# Fitting a minibinder to aromatic-L-amino-acid decarboxylase

This site on aromatic-L-amino-acid decarboxylase mixes nonpolar side chains with charged groups and exposed backbone, spread over a helix, several strands and their loops. A binder has to cover the greasy parts without stranding polar groups away from water.

Target sequence: MYGVSGLQEYIRKHVRIAHEFKDLVLQDDRFEICADVILGLVCFRLKGSNELNEVLLQNINDARKIHLVPCHLRGKFVLRFAICARTVESSHIQFAWKNITTMASVLLKTEKQSTD

Starting binder, 93 residues: SDVLEDYFKEFKNDPDKFLKKAKIFVEIMFDGEDGLSDLLGGLTLKEVLKAIEKLVKEAKKAKSEKEIKAILMRILRILVRVHEAFSNLVYHQ

Predicted starting complex, target first:
Amino acid sequence: MYGVSGLQEYIRKHVRIAHEFKDLVLQDDRFEICADVILGLVCFRLKGSNELNEVLLQNINDARKIHLVPCHLRGKFVLRFAICARTVESSHIQFAWKNITTMASVLLKTEKQSTD
Amino acid sequence: SDVLEDYFKEFKNDPDKFLKKAKIFVEIMFDGEDGLSDLLGGLTLKEVLKAIEKLVKEAKKAKSEKEIKAILMRILRILVRVHEAFSNLVYHQ
Repeated sequence: MYGVSGLQEYIRKHVRIAHEFKDLVLQDDRFEICADVILGLVCFRLKGSNELNEVLLQNINDARKIHLVPCHLRGKFVLRFAICARTVESSHIQFAWKNITTMASVLLKTEKQSTD
Repeated sequence: SDVLEDYFKEFKNDPDKFLKKAKIFVEIMFDGEDGLSDLLGGLTLKEVLKAIEKLVKEAKKAKSEKEIKAILMRILRILVRVHEAFSNLVYHQ
């Protein structure tokens, strides 16, 4: 599909944008990174139970602004963010992260009210 | 700095550690994704892992940095192919 030069530029762009996303995740103490970043894949989760992350994923996808998929990693329910479009830009990462953190804030506020 | 030079240094210095990271990446991409093999021309998780293992073994026998870099690019091409197949399966546009 790509020549050597094209493949190299693809990798450089996607790894750069993946690390930008990782940095956003690390700035929010509610979240953790679950695997080393390789290429455009960032695996992360909200600190807490698997059930908390299942609900978070449902809420994110139900809002229909972005779509994430889960995986299981060493028994933990993990969200996968895969950066792979040739036209991806840093603005797409910012939009995705805003939606994720908004849904997390709503969920954690609701969980707090349920236990009060 | 250049991410490909960083991958090269990592791969050259500890090819087994790089292999472990690459295996985890592939395993994550295949997790729960029925149909990924179809997008990869029928390649299974085990076949992809074996292909990467074989390339790492070749790199350990390589005589020059040019040879090691070429093998690394072959491994990265496999990983990119898996990544793109995953994206097409999940984010179908």

All structures and outcomes here were computed, and none was measured. Each variant was made from the best design so far, the incumbent, and compared with it.

## V90Y

The V90Y form was predicted to grip the target about as tightly as the start, which remained the incumbent. Valine and tyrosine at this helix 5 position both rested against target V69, so the ring found no new partner.

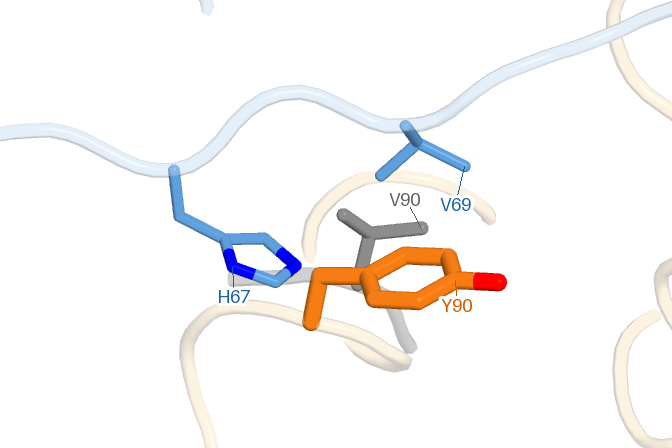
V90Y beside target H67 and V69, with the old side chain gray, the new one orange and target residues blue. Only one of the repeated predictions is pictured each time, with dashes for its possible hydrogen bonds; the text counts only contacts that most of the models share.

## L79A

Introducing L79A was predicted to lower binding sharply. In helix 5, the leucine had only grazed target I38 and L39, and alanine grazed L39 alone. Yet distant binder residues D2, V3 and L4 lost contacts, suggesting that the leucine helped hold the binder's helices in position.

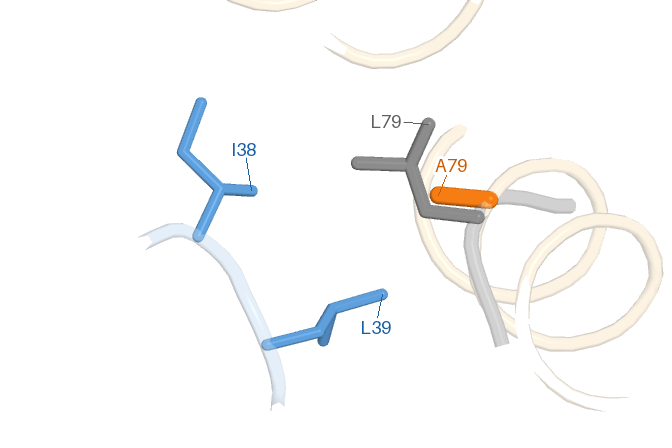
L79A beside target I38 and L39.

## L4R and L79R

Together, L4R and L79R gave a far worse predicted binder. Binder L4, in helix 1, had lain against target Q8, I11 and R12, and binder L79 near target I38 and L39. The variant could not be placed reliably. Charge in nonpolar surroundings is a plausible cause at either position.

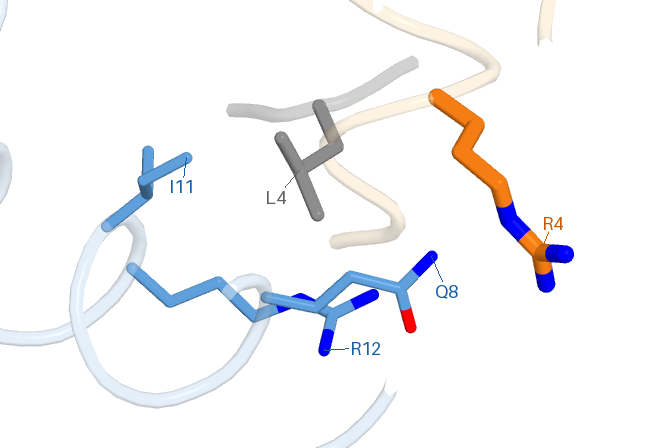
L4R, laid onto the earlier design's pose, beside target Q8, I11 and R12.

## V90F

The V90F form was expected to hold the target about as tightly, and was not kept. Phenylalanine met target V69 just as valine and tyrosine had, so extra bulk apparently offered nothing here.

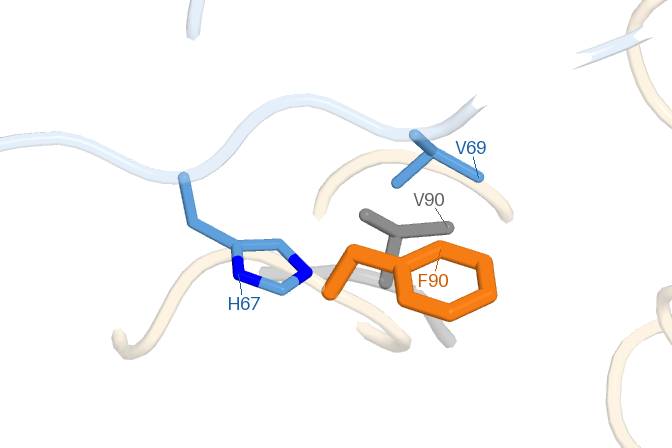
V90F beside target H67 and V69.

## E84D

Introducing E84D raised predicted binding, and this variant became the incumbent. The helix 5 glutamate had hydrogen-bonded to target Y2 and leaned on Y10. Aspartate stayed against target Y10 and formed a hydrogen bond to it. Being one methylene shorter probably placed the carboxylate better for that hydroxyl.

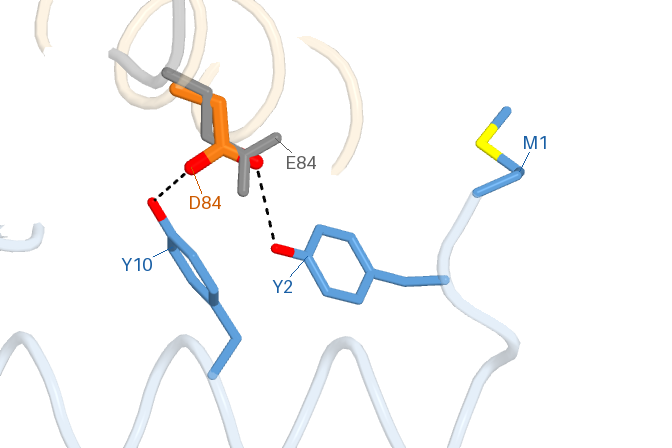
E84D beside target M1, Y2 and Y10.

## K9N and S87V

K9N with S87V made a better predicted binder, and both were carried forward. Binder position 9, in helix 1, had no lasting target contact before or after. In helix 5, serine had skimmed target A82, I83 and C84, whereas valine settled against C84. That nonpolar contact may explain the gain, although neither edit was tried alone.

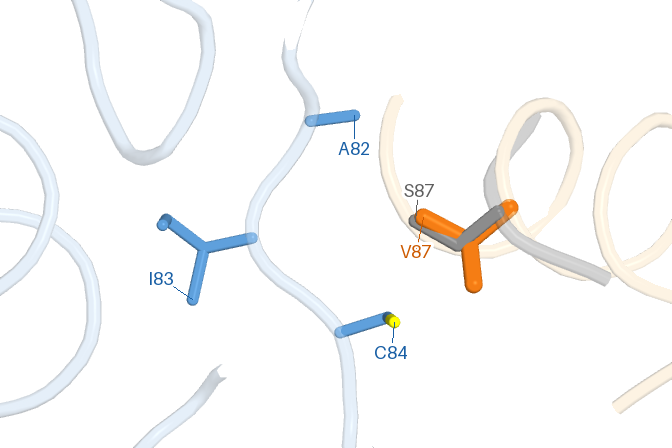
S87V beside target A82, I83 and C84.

## V3P and D38K

The form carrying V3P and D38K was predicted to grip more tightly, and became the incumbent. Proline, often comfortable at the start of a helix, kept valine's contacts with target R12 and V15 and added R16. Binder position 38, in helix 3, stayed off the interface. Meanwhile, binder H83 reached target L39 and traded a hydrogen bond to the backbone of target I83 for one to G40. The credit could not be divided between the edits.

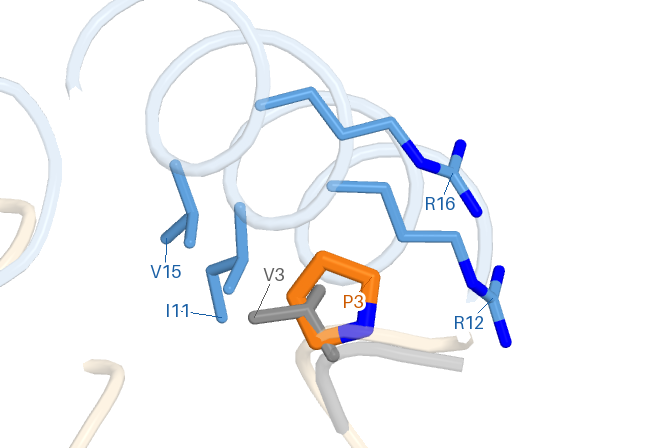
V3P beside target R12, V15 and R16.

## Y7E

Introducing Y7E lowered modelled binding. The helix 1 tyrosine had covered target I11 and V15 while hydrogen-bonding to the backbone of target L39. Glutamate kept no stable contact, presumably because it offered neither a broad nonpolar face nor a hydrogen-bond donor.

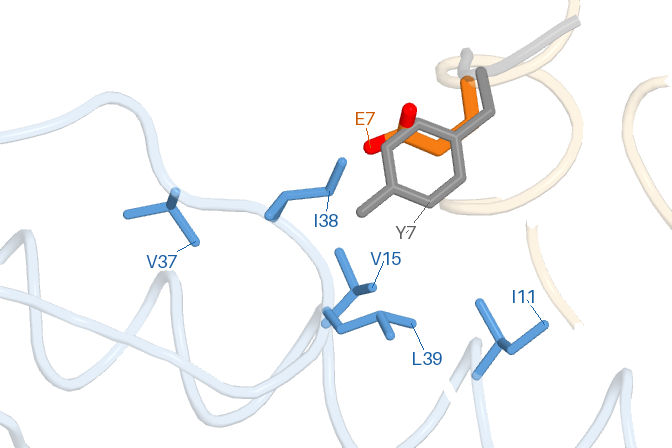
Y7E beside target I11, V15 and L39.

## F25L

F25L yielded a worse predicted binder. From helix 2, phenylalanine had spanned target I38, L39 and L41, but leucine missed L39. Binder M29, H83 and F86 also lost contacts. Nonpolar character alone seemed insufficient without the ring's reach.

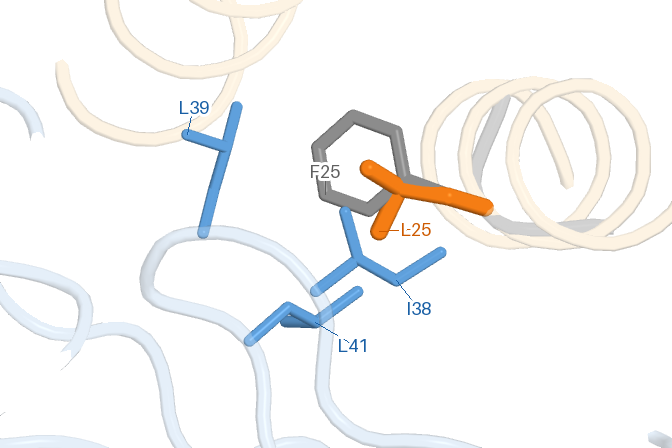
F25L beside target I38, L39 and L41.

## K38D and V87P

The form with K38D and V87P was predicted to grip far less tightly. Binder position 38 still had no regular partner, while proline only brushed target C84, where valine had sat firmly. Binder I28 and D31 lost interactions with target R80. Proline lacks a backbone NH and may have distorted helix 5, though the charge reversal could also have contributed.

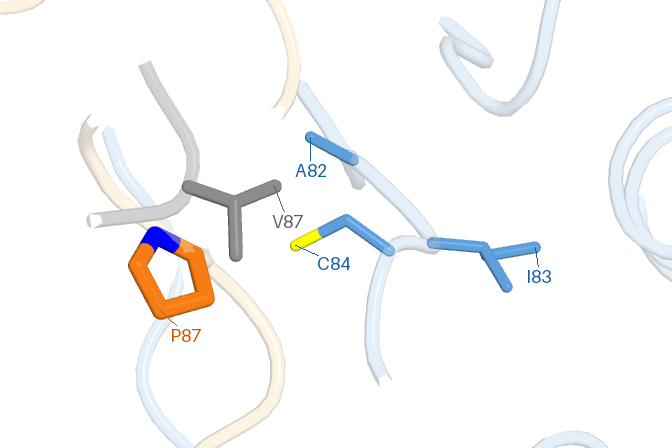
V87P beside target A82, I83 and C84.

## F86I

Introducing F86I was expected to weaken binding. The helix 5 ring had lain across target V69, R80 and A82, whereas isoleucine scarcely reached R80. Binder D31 and H83 also lost hydrogen bonds. A flat ring probably covered these strands better than a short, branched chain.

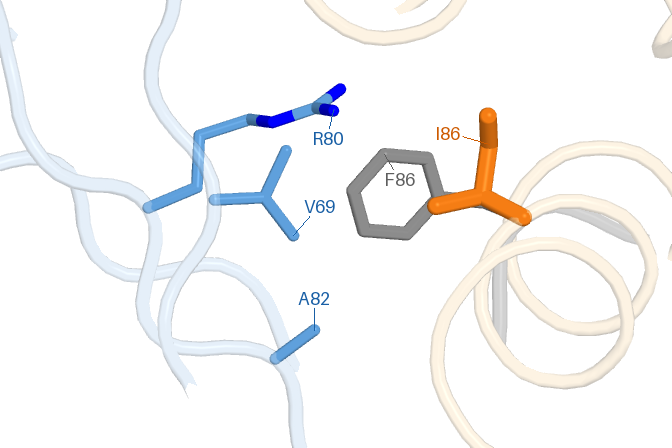
F86I beside target V69, R80 and A82.

## V80A and H83N

V80A with H83N, both in helix 5, gave a worse predicted binder. Valine had touched target L7, Y10, I11 and L39; alanine retained only Y10, adding a hydrogen bond through its own backbone. Asparagine preserved histidine's hydrogen bond to target Y10 but lost L39 and G40. Either smaller residue may have left this region underfilled.

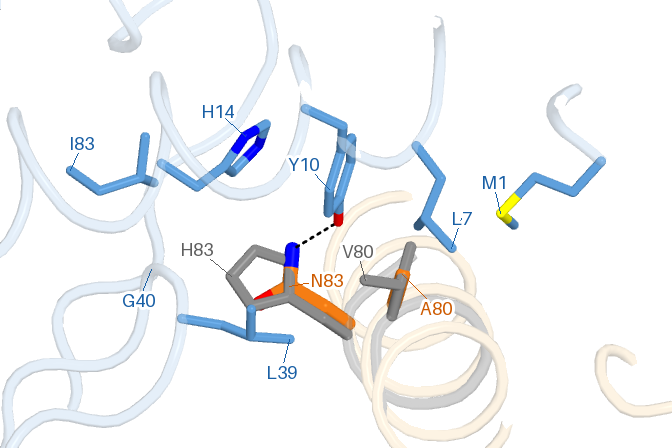
V80A and H83N beside target L7, Y10, L39 and G40.

## D31S

The D31S form was predicted to grip about as tightly, so the incumbent stood. This loop residue lost its contact with target C71 and its hydrogen bond to the backbone of H72, which suggested that both were dispensable. Its own backbone still bonded to target R80.

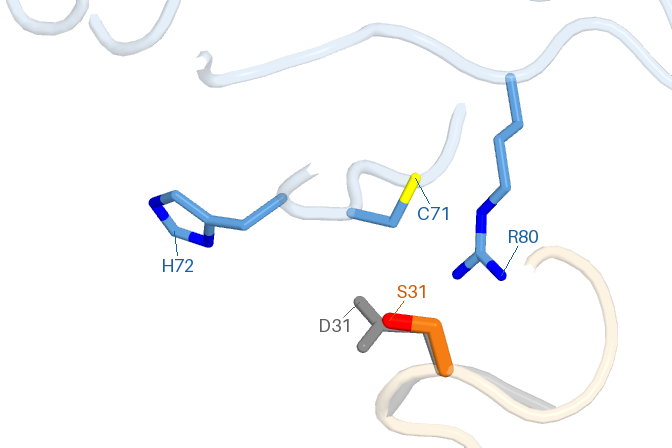
D31S beside target C71, H72 and R80.

## K38N and H83M

Introducing K38N and H83M reduced computed binding. Binder position 38 again made no lasting contact. Methionine lay against target G40, L41 and A82, but gave up histidine's hydrogen bonds to target Y10 and the G40 backbone. Losing those bonds plausibly mattered, although H83M was not isolated.

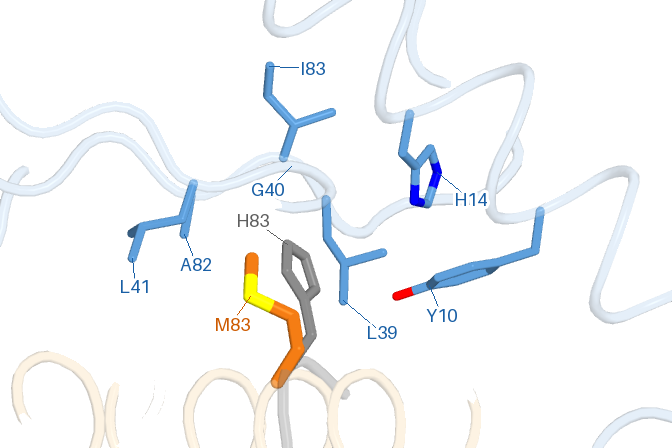
H83M beside target Y10, G40, L41 and A82.

## K21R and D84I

The pairing of K21R and D84I was predicted to bind far worse. In helix 2, arginine kept lysine's contacts with target D36 and I38 and added a salt bridge to D36. Isoleucine still touched target Y10 but could not reproduce the hydrogen bonds that the incumbent's aspartate made to target Y2 and Y10. That loss, with others at binder Y7, D31 and E33, may have outweighed the new bridge.

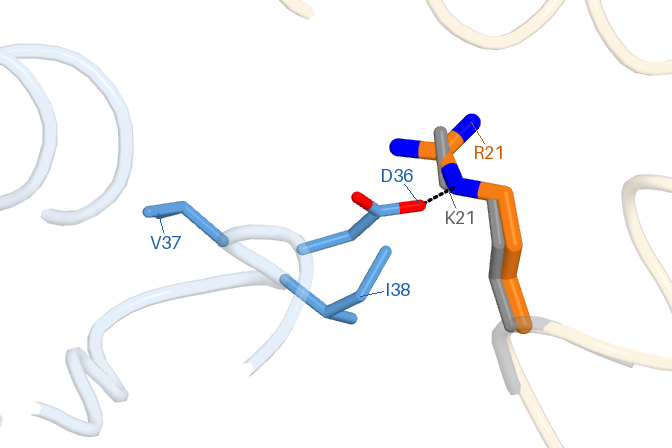
K21R beside target D36, V37 and I38.

## I28M and D31L

The form bearing I28M and D31L had a looser predicted grip. In helix 2, methionine retained target C43 and L73 but lost isoleucine's side-chain fit against L41 and R80. Leucine kept target C71 but lost the bond to H72, and both binder positions kept their backbone bonds to target R80. Since D31S had shed the same H72 bond harmlessly, I28M seemed the likelier cause, though leucine could have carried its own cost.

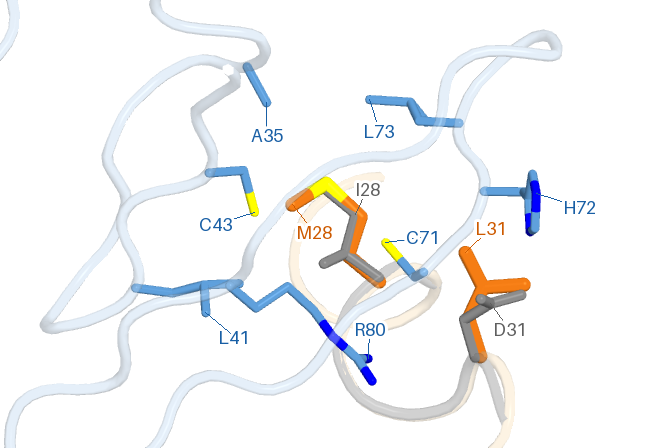
I28M and D31L beside target L41, C43, C71, H72, L73 and R80.

## D2L and Y91D

Introducing D2L and Y91D was predicted to lower binding. Near the binder's N terminus, leucine forfeited aspartate's salt bridge to target R12. In helix 5, tyrosine had touched target H67 and C84 and bonded to the H67 backbone; aspartate instead paired with target R86. The new salt bridge apparently did not repay the combined losses.

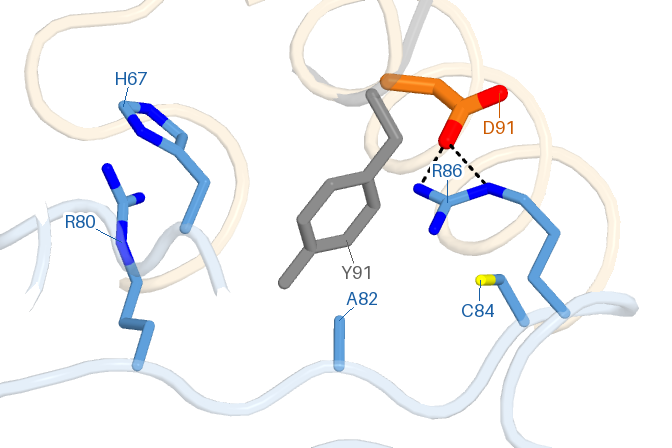
Y91D beside target H67, C84 and R86.

## H92Q

H92Q was predicted to be roughly neutral, and was not adopted. Neither side chain at this end of helix 5 engaged the target consistently, which fitted the outcome.

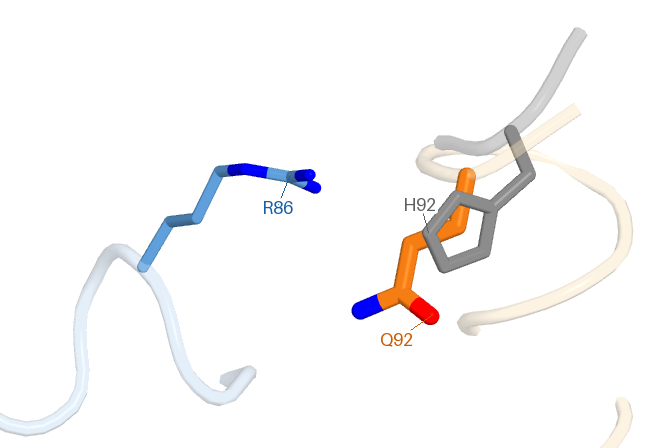
H92Q with target R86.

## The final design

The best design carried V3P, K9N, D38K, E84D and S87V. It ranked far above the start, with a confidently predicted interface.

Final sequence: SDPLEDYFNEFKNDPDKFLKKAKIFVEIMFDGEDGLSKLLGGLTLKEVLKAIEKLVKEAKKAKSEKEIKAILMRILRILVRVHDAFVNLVYHQ

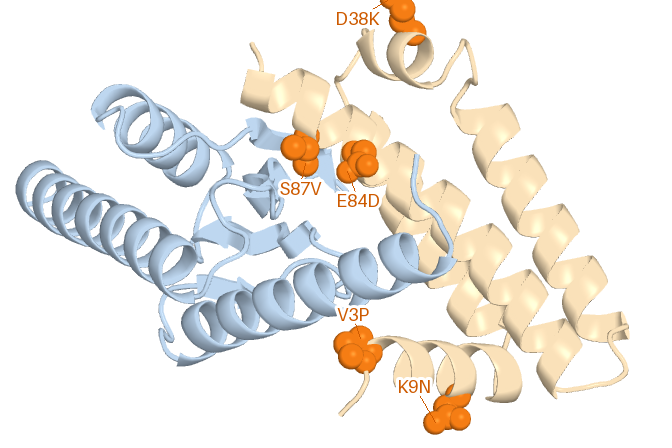
The final complex, with the target pale blue, the binder pale orange and side chains that differ from the start as orange spheres.

## What this target wants from a binder

The predictions favored broad nonpolar coverage, most clearly from aromatic rings: binder Y7 against target I11 and V15, binder F25 across target I38, L39 and L41, and binder F86 over target V69, R80 and A82. Paired edits gave less direct support for binder P3, branched nonpolar residues at binder positions 4, 28, 80 and 87, and tyrosine at 91. Binder L79 was worth keeping despite its slight contact.

Among polar groups, the models preferred a short carboxylate at binder position 84, facing target Y2 and Y10. Paired edits also supported binder H83 for bonding to target Y10 and G40, and binder D2 opposite target R12. Binder position 31 tolerated serine, 90 tolerated aromatic rings and 92 tolerated glutamine.

The predictions disfavored replacing the interface rings with smaller side chains, putting charge at nonpolar positions and, probably, placing proline within helix 5. New salt bridges did not rescue variants that gave up established hydrogen bonds and close packing.